# Interface swaps in a minibinder against Halomonas HigA

The binder covered a largely helical surface of the HTH-type transcriptional regulator and antitoxin HigA from Halomonas, where aromatic and aliphatic side chains lay among acidic ones. All structures and effects on binding were computed rather than measured, and may be mistaken.

Target sequence: MNALASIEDVKSVFRTVPFLTHIRTEQEYQDALALVDELIEDVDSNVALIERLSDVIEEWENTDPDFVEFNAGVAALDSVDMLKFLMEQRGLGIADLPEIGSKSLVSKILNRRGRELTRRHIEALSRRFGVSPALFFGTGG

Starting minibinder, 91 residues: MSEEEKRDEIIDLLIEQVELFEEQGKISKEFKDAIVDLLRAVREGAPPEEIARKLFEALREAARDLGPQVYVTYAVVKMFVDEVEEAMRRR

Structure prediction before any mutation:
Amino acid sequence: MNALASIEDVKSVFRTVPFLTHIRTEQEYQDALALVDELIEDVDSNVALIERLSDVIEEWENTDPDFVEFNAGVAALDSVDMLKFLMEQRGLGIADLPEIGSKSLVSKILNRRGRELTRRHIEALSRRFGVSPALFFGTGG
Amino acid sequence: MSEEEKRDEIIDLLIEQVELFEEQGKISKEFKDAIVDLLRAVREGAPPEEIARKLFEALREAARDLGPQVYVTYAVVKMFVDEVEEAMRRR
């Protein structure tokens, strides 16, 4: 096969799968997702294509209003949100956190009423729950 | 307890929590199923490309569900998956 014949094959691929460069429509997005689902059946053969499709899918999602709202929601999470998650996971109430302090203090922290988790609190909670302290400093990025 | 046993215990707790959230109507069935599918793939040692696709599928379902339990669940699970994959690269 000469170089010219290989170039025509490449051009044909871009005509058939135009979203390889950039996703432009909701239909192309759905097509890209479906193609990735098919390609993962043979990851070793398809890794470069999967990576490219993942890149264009991510670009689309970062501009989609639903993902913008979702990403804003994640970015707004703070240490109190993470503590509430862990408390619910373990069935704990405000009386069950003596490493923070009184029920009044815990309630104020959870309701964001002028009291915040300190570094000492985060260290104690990390030990109790078996999680990295990084969880409490969150996703703010 | 070994690192693998700790990982699997955390996975079990996360699965139980998302199943409870869905039962309580706090997250959709579709988002819960995507998270469970992701966590099971992590437990089974799926290749990084498959993990990335499943994490993306969970993100897609999260964006359709929108809500505080969805946001925090996704953030916690993503942080955990990132830690597991970082640990695997160090081996």

At the start, binder helix 1 lay against target Phe85, Glu88 and Gln89. Helix 3 reached from target Tyr29 and Asp37 to Glu61, Phe67 and Phe70, while helix 4 covered a hydrophobic stretch including Phe70, Leu77, Phe85 and Leu135. Each candidate carried one or two swaps in the binder and was compared with the working design, the best up to that point.

## 1. Q17T/V76W

Binder Gln17, in helix 1, hydrogen-bonded to target Gln89 and the backbone of Phe85, and Val76, in helix 4, rested against the same phenylalanine. Replacing them with threonine and tryptophan was expected to reduce affinity. No reliable pose emerged. Threonine may have been too short for those hydrogen bonds, or tryptophan too bulky.

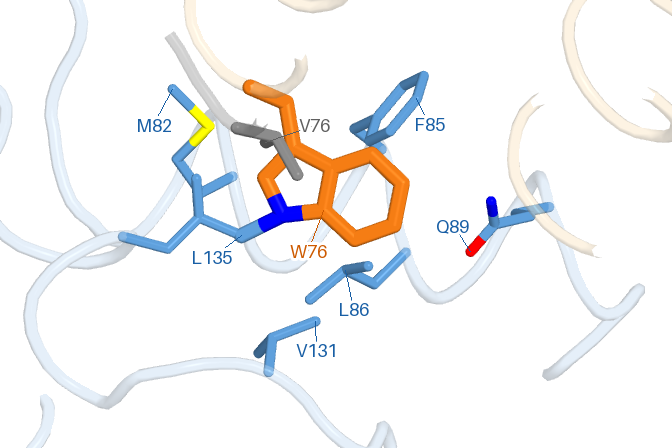
V76W beside target Met82, Phe85, Leu86 and Leu135, with the old side chain gray, the new one orange and target residues blue. These views use one predicted model apiece and draw its polar contacts as dashes; a bond that most other predictions lack is treated as absent in the text.

## 2. R60Y/T73G

These swaps changed binder Arg60 in helix 3, which grazed target Tyr29, Leu33 and Phe67, and Thr73 in helix 4, which grazed Phe85. The pair was expected to hurt badly, and the binder could not be placed with confidence. Such light contacts did not explain the loss, though glycine may have destabilized helix 4.

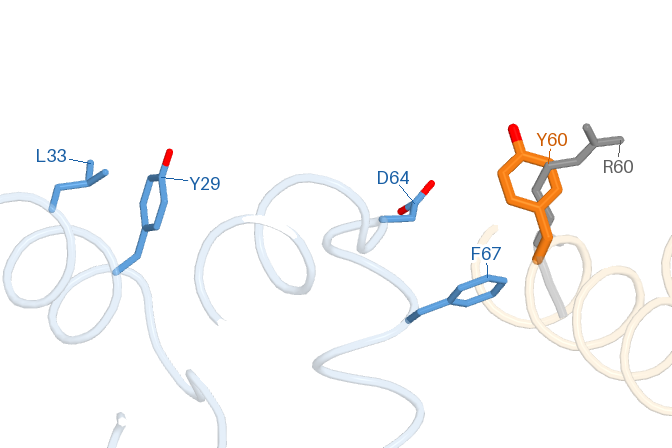
R60Y with target Tyr29, Leu33 and Phe67.

## 3. Q17V/F56N

Valine replaced binder Gln17, the hydrogen-bond partner of target Phe85 and Gln89, and asparagine replaced Phe56, a helix 3 residue lying against target Tyr29 and Glu61. Affinity was expected to fall. The modelled complex was uncertain, but valine has no polar side-chain group and asparagine no aromatic face, so either loss could have contributed.

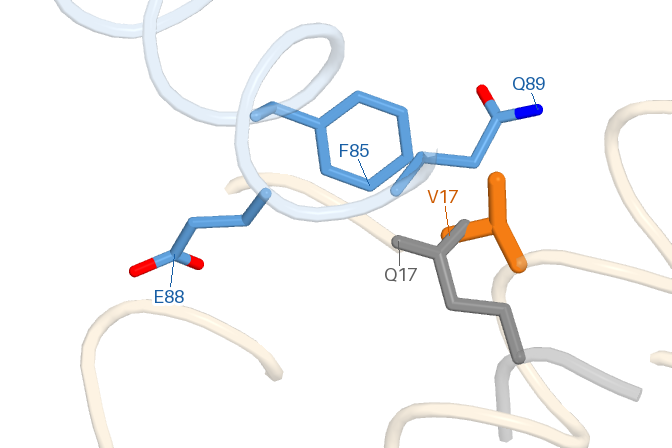
Q17V near target Phe85, Glu88 and Gln89.

## 4. T73E/V76A

In binder helix 4, Thr73, which only brushed target Phe85, became glutamate, and Val76, which pressed against it, became alanine. Together they were expected to reduce affinity sharply, leaving no dependable pose. Adding charge while removing nonpolar bulk probably suited this hydrophobic region poorly.

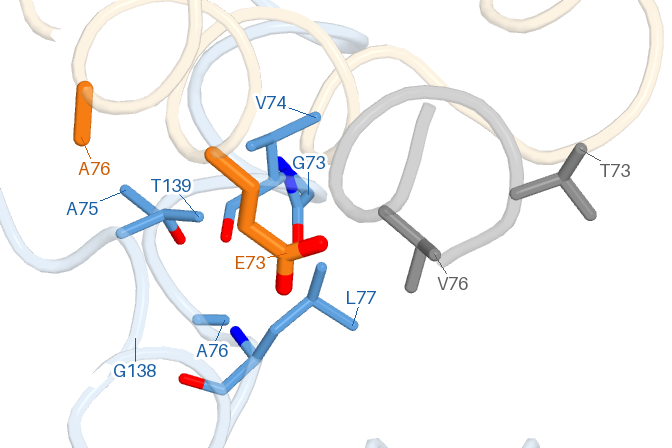
T73E/V76A laid onto the working design's pose, with target Val74, Leu77, Gly138 and Thr139.

## 5. A62L/L66R

Binder Ala62 in helix 3 and Leu66 in the following loop both touched target Phe70, and Leu66 also met Glu69. Leucine and arginine in their places were expected to hurt binding severely. The new contacts were uncertain; crowding around target Phe70 was one plausible cause, although neither swap was tested alone.

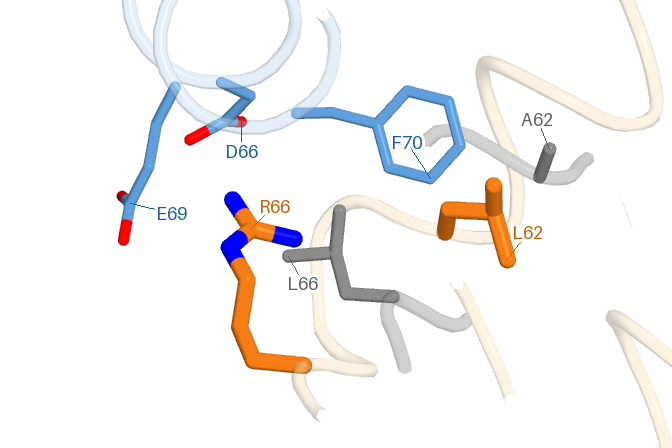
A62L/L66R beside target Asp66, Glu69 and Phe70.

## 6. Q17H

This candidate changed only binder Gln17, putting histidine where the amide had bonded to target Phe85 and Gln89. The swap was expected to hurt, and gave no trustworthy pose. Histidine can form hydrogen bonds, but its rigid ring probably could not reproduce the reach and geometry of glutamine, a reading consistent with the threonine and valine candidates.

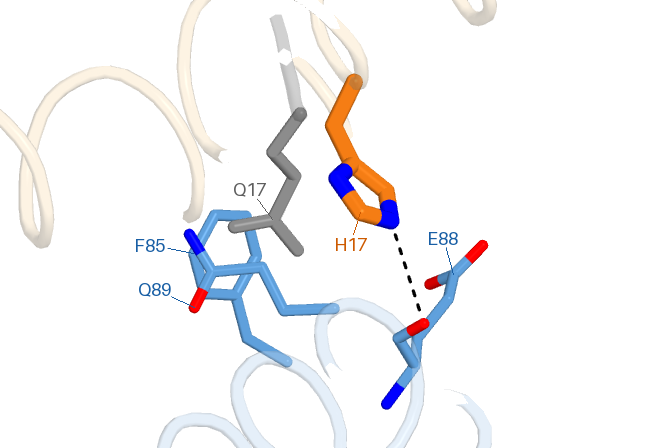
Q17H with target Phe85, Glu88 and Gln89.

## 7. Q24M/R53Q

Binder Gln24, in marginal contact with target Glu88 from helix 1, became methionine, while Arg53, salt-bridged to target Asp37 from helix 3, became glutamine. The combination was expected to weaken binding. Its placement was unresolved. Loss of the charge pair was a likely reason, though the methionine could not be excluded.

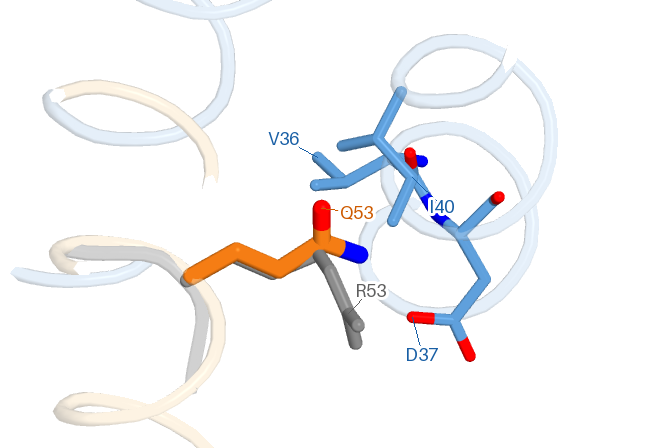
R53Q superimposed on the working design's pose, near target Val36, Asp37 and Ile40.

## 8. V72A

Alanine shortened binder Val72, which sat in helix 4 against target Leu77 and Phe85. This swap alone was expected to reduce affinity greatly, and no convincing complex was obtained. The two lost methyl groups probably filled space between hydrophobic target side chains that alanine could not reach.

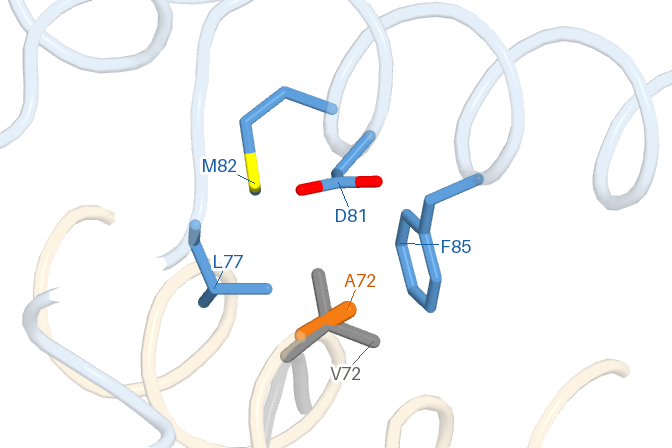
V72A among target Leu77, Asp81, Met82 and Phe85.

## 9. A63Y/Y71E

Tyrosine replaced binder Ala63, which faced target Phe67 from helix 3, and glutamate replaced Tyr71, whose ring lay along target Phe70, Gly73, Val74 and Leu77 from helix 4. A large loss of affinity was expected. With no firm pose, two explanations remained: too much bulk at position 63, or a charge in place of a broad aromatic contact at 71.

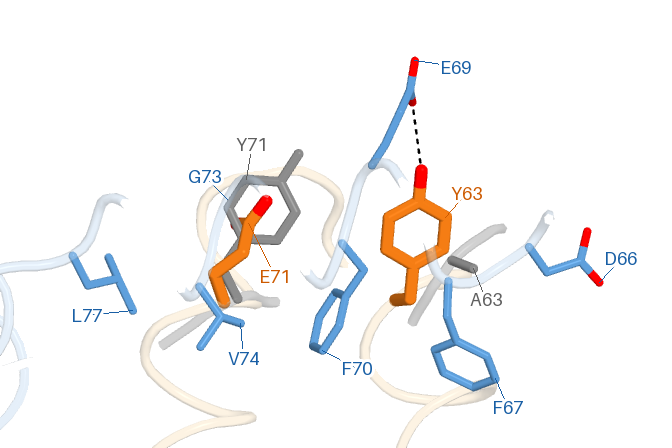
A63Y/Y71E with target Phe67, Phe70, Gly73, Val74 and Leu77.

## 10. F56D/V76L

Binder Phe56, against target Tyr29 and Glu61, became aspartate, and Val76, against target Phe85, became leucine. These swaps were expected to hurt considerably, and the interface could not be modelled reliably. Aspartate may have been repelled by target Glu61, but its effect was not separated from that of leucine.

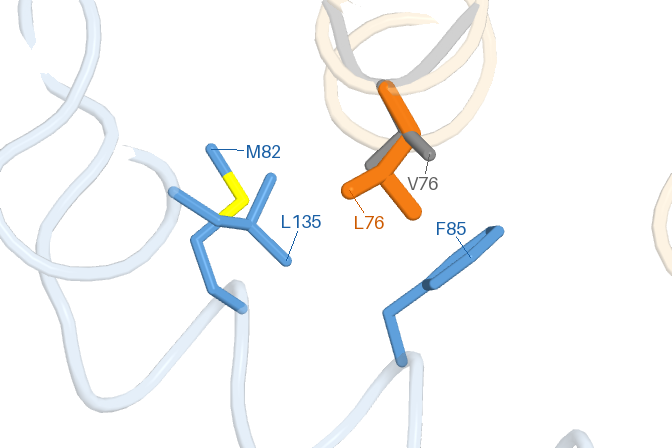
V76L laid onto the working design's pose, beside target Met82, Phe85 and Leu135.

## 11. F21L/E49R

Leucine took the place of binder Phe21, a helix 1 residue contacting target Phe85 and Glu88. Arginine replaced Glu49 in helix 3, which scarcely reached target Val43. The pair was expected to lower affinity. No clear pose resulted, and the earlier contacts did not show which swap was responsible.

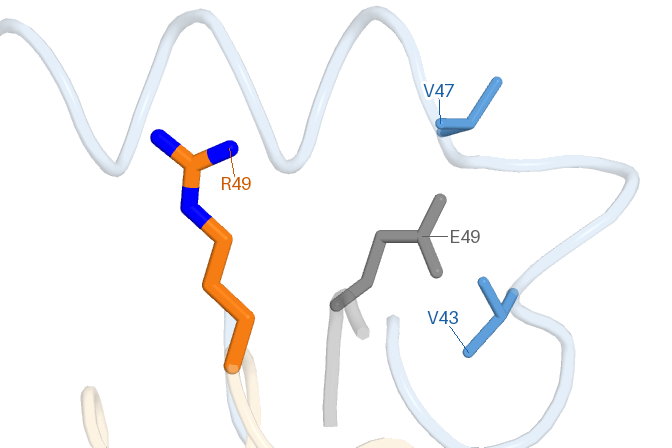
E49R overlaid on the working design's pose, near target Val43 and Val47.

## 12. F21A

Here alanine removed the ring of binder Phe21 from target Phe85 and Glu88. Affinity was expected to stay about the same, and the starting sequence remained the working design. Ala21 made no consistent target contact, so the ring appeared dispensable. By inference, the previous candidate may have suffered more from E49R than from F21L.

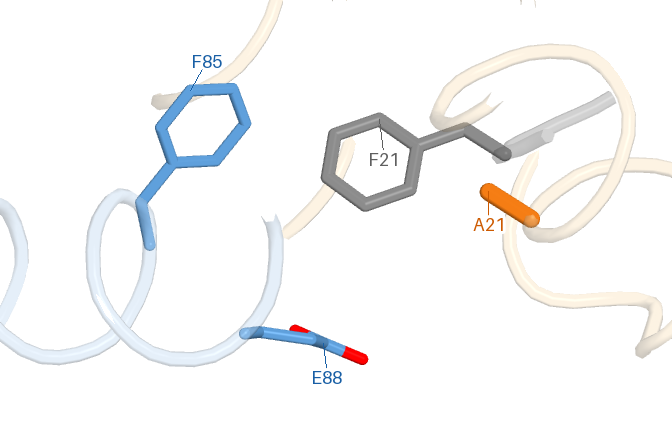
F21A beside target Phe85 and Glu88.

## 13. L59R

Binder Leu59, lying against target Phe67 and Phe70 from helix 3, became arginine. The swap was expected to enhance affinity greatly, and this candidate became the working design.

Arg59 retained both aromatic contacts, formed a salt bridge with target Glu61 and hydrogen-bonded to Asn62 and Asn71. Along the same helix, binder Arg53, Phe56 and Arg60 gained packing against target Leu33, Ser54 and Tyr29, respectively. Arginine probably suited the site because its aliphatic stem could stand in for leucine while its charged tip reached the polar rim.

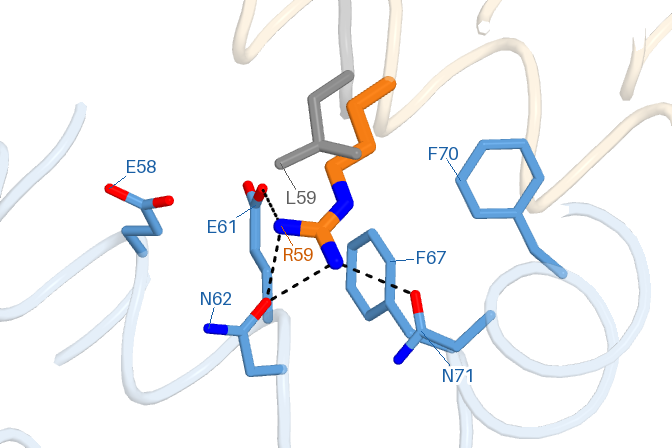
L59R with target Glu61, Asn62, Phe67, Phe70 and Asn71.

## 14. R60M/Y74M

Methionine replaced both binder Arg60, now against target Tyr29 and Leu33, and Tyr74, which met target Phe70 from helix 4. Binding was expected to suffer heavily, and the pose became uncertain. A flexible chain may have been a poor substitute for the tyrosine ring, or Arg60 may have mattered, as its earlier replacement also accompanied a large predicted loss.

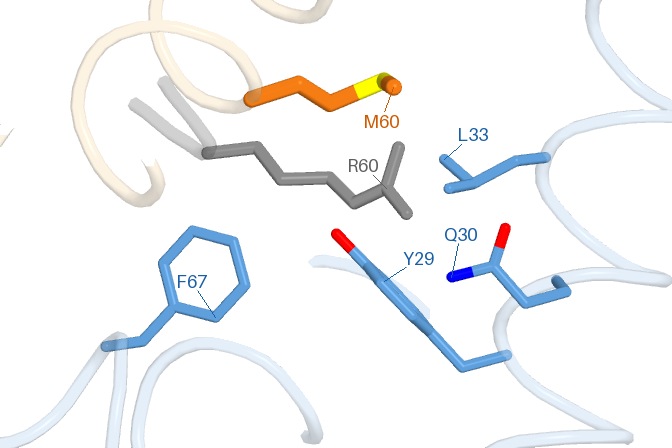
R60M near target Tyr29, Gln30, Leu33 and Phe67.

## 15. A62I

Isoleucine enlarged binder Ala62, whose methyl group touched target Phe70. On its own, this was expected to hurt severely. The complex was not confidently modelled, but the result agreed with the earlier candidate containing A62L. The position probably had little room for a larger side chain.

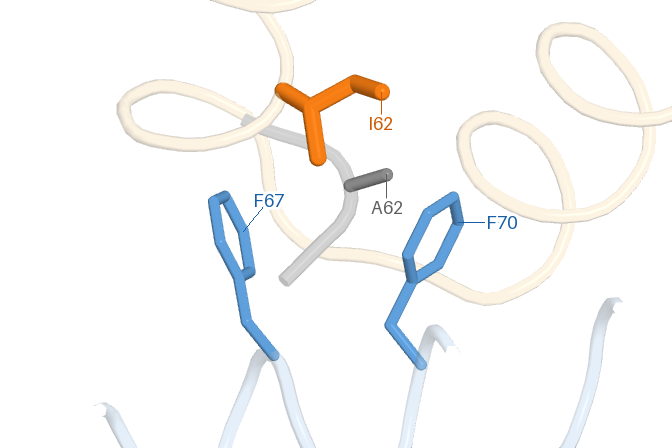
A62I beside target Phe67 and Phe70.

## 16. F21Y

This swap added a hydroxyl to binder Phe21, next to target Phe85 and Glu88. It was expected to make little difference and was not retained. Tyr21 kept both contacts and hydrogen-bonded to target Glu88, while binder Val72 lost contact with target Leu77. The new bond may have offered little advantage over bonding to water.

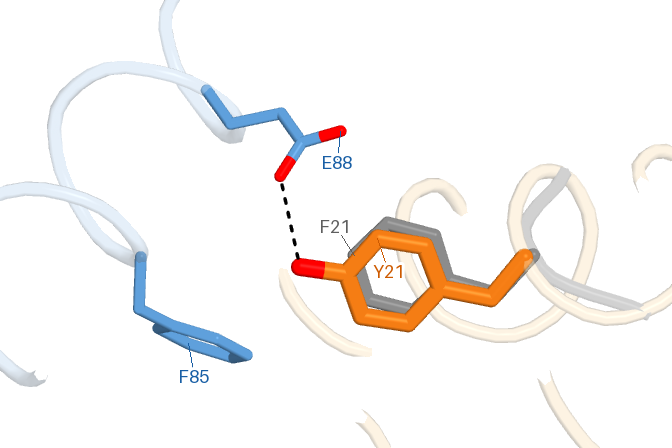
F21Y with target Phe85 and Glu88.

## 17. F21H

Histidine put a smaller, polar ring where binder Phe21 met target Phe85 and Glu88. No appreciable change in affinity was expected, so phenylalanine stayed. Binder His21 touched target Glu88 but not Phe85, and both His21 and Gln17 hydrogen-bonded to that glutamate, while binder Lys26 lost its salt bridge to it. The gains and losses may have cancelled.

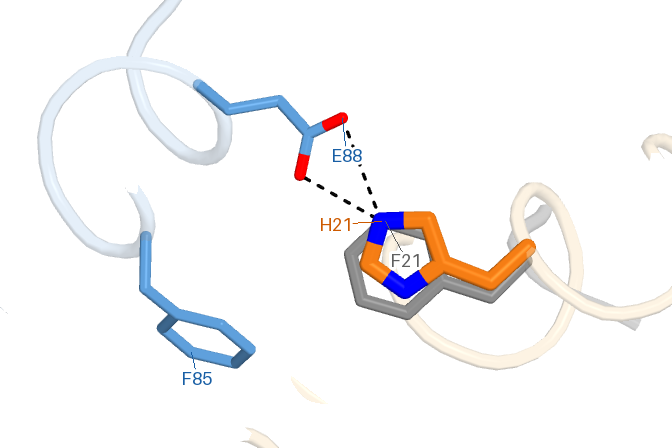
F21H near target Phe85 and Glu88.

## 18. L66E/V76F

Glutamate replaced binder Leu66, the loop residue against target Glu69 and Phe70, and phenylalanine replaced Val76, by now touching target Phe85 and Leu135. The pair was expected to help, and both swaps joined L59R in the working design.

Glu66 had no lasting target contact, whereas Phe76 nestled among target Met82, Phe85, Leu86 and Leu135. Binder Val72 lost contact with target Leu77, as did binder Met79 with target Ala134. Better filling of the hydrophobic pocket was a plausible reason for the gain, although no candidate isolated either swap. Tryptophan and leucine at position 76 had come with other changes, so no simple size rule followed.

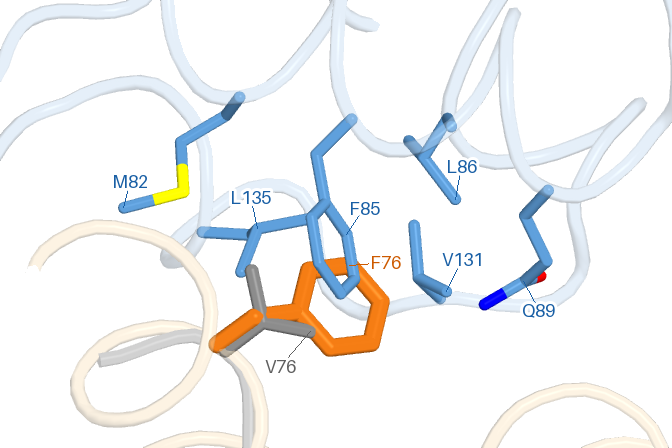
V76F among target Met82, Phe85, Leu86 and Leu135.

## 19. M79H

Binder Met79, in helix 4 against target Leu135, Gly138 and Thr139, became histidine. The swap was expected neither to help nor to hurt appreciably, and was not carried forward. His79 contacted target Ala134 and Leu135, while binder Phe76 lost contact with target Met82. One packing arrangement seemed to have been traded for a comparable one.

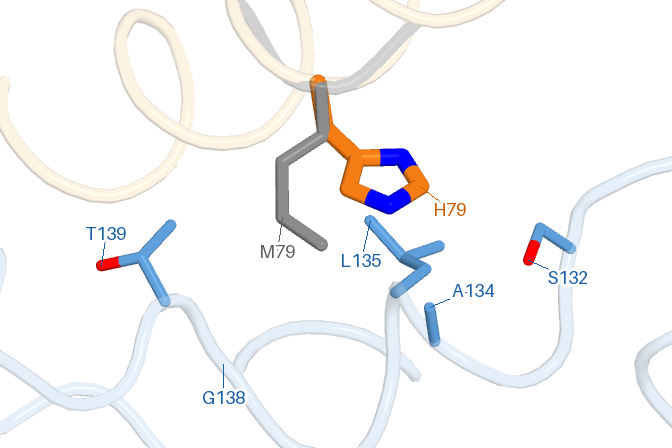
M79H with target Ala134, Leu135, Gly138 and Thr139.

## The final design and what the predictions favored

The best design overall was candidate 18, carrying L59R/L66E/V76F. Together these swaps were expected to enhance affinity greatly over the start, and the interface was predicted with confidence.

Final sequence: MSEEEKRDEIIDLLIEQVELFEEQGKISKEFKDAIVDLLRAVREGAPPEEIARKLFEARREAARDEGPQVYVTYAFVKMFVDEVEEAMRRR

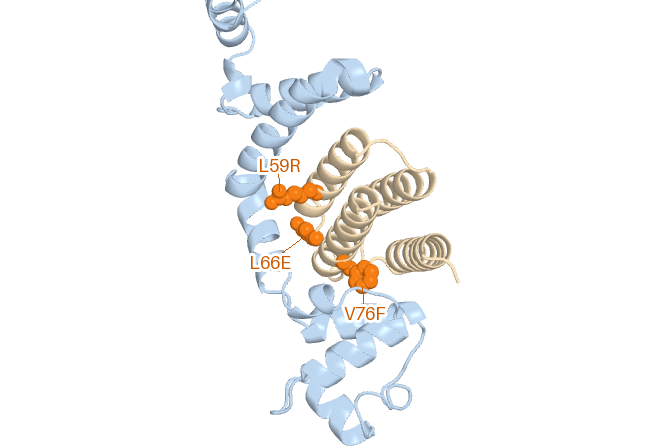
The whole final complex, with the target pale blue, the binder pale orange and the side chains changed by L59R/L66E/V76F as orange spheres.

The predictions favored a binder that covered two hydrophobic patches. At target Phe67 and Phe70, the clearest preference was for arginine at binder position 59, with its stem against the rings and its tip meeting target Glu61, Asn62 and Asn71. A small residue was favored at binder position 62. Keeping binder Ala63, the aromatic Tyr71 and Tyr74, and, on the adjoining surface, Phe56, Arg60 and the Arg53 salt bridge to target Asp37 was supported only by paired swaps.

Around target Phe85, the predictions favored binder Gln17 for hydrogen bonding and Val72 for nonpolar packing, along with the aromatic Phe76, introduced together with Glu66. Binder position 21 tolerated alanine, tyrosine and histidine, and position 79 tolerated histidine, without clear predicted benefit.

The changes to avoid, on the evidence of single swaps, were enlarging binder Ala62, shrinking Val72 and replacing Gln17 with histidine. Less directly, the predictions also disfavored acidic side chains at binder positions 56, 71 and 73, and glycine at 73 within helix 4.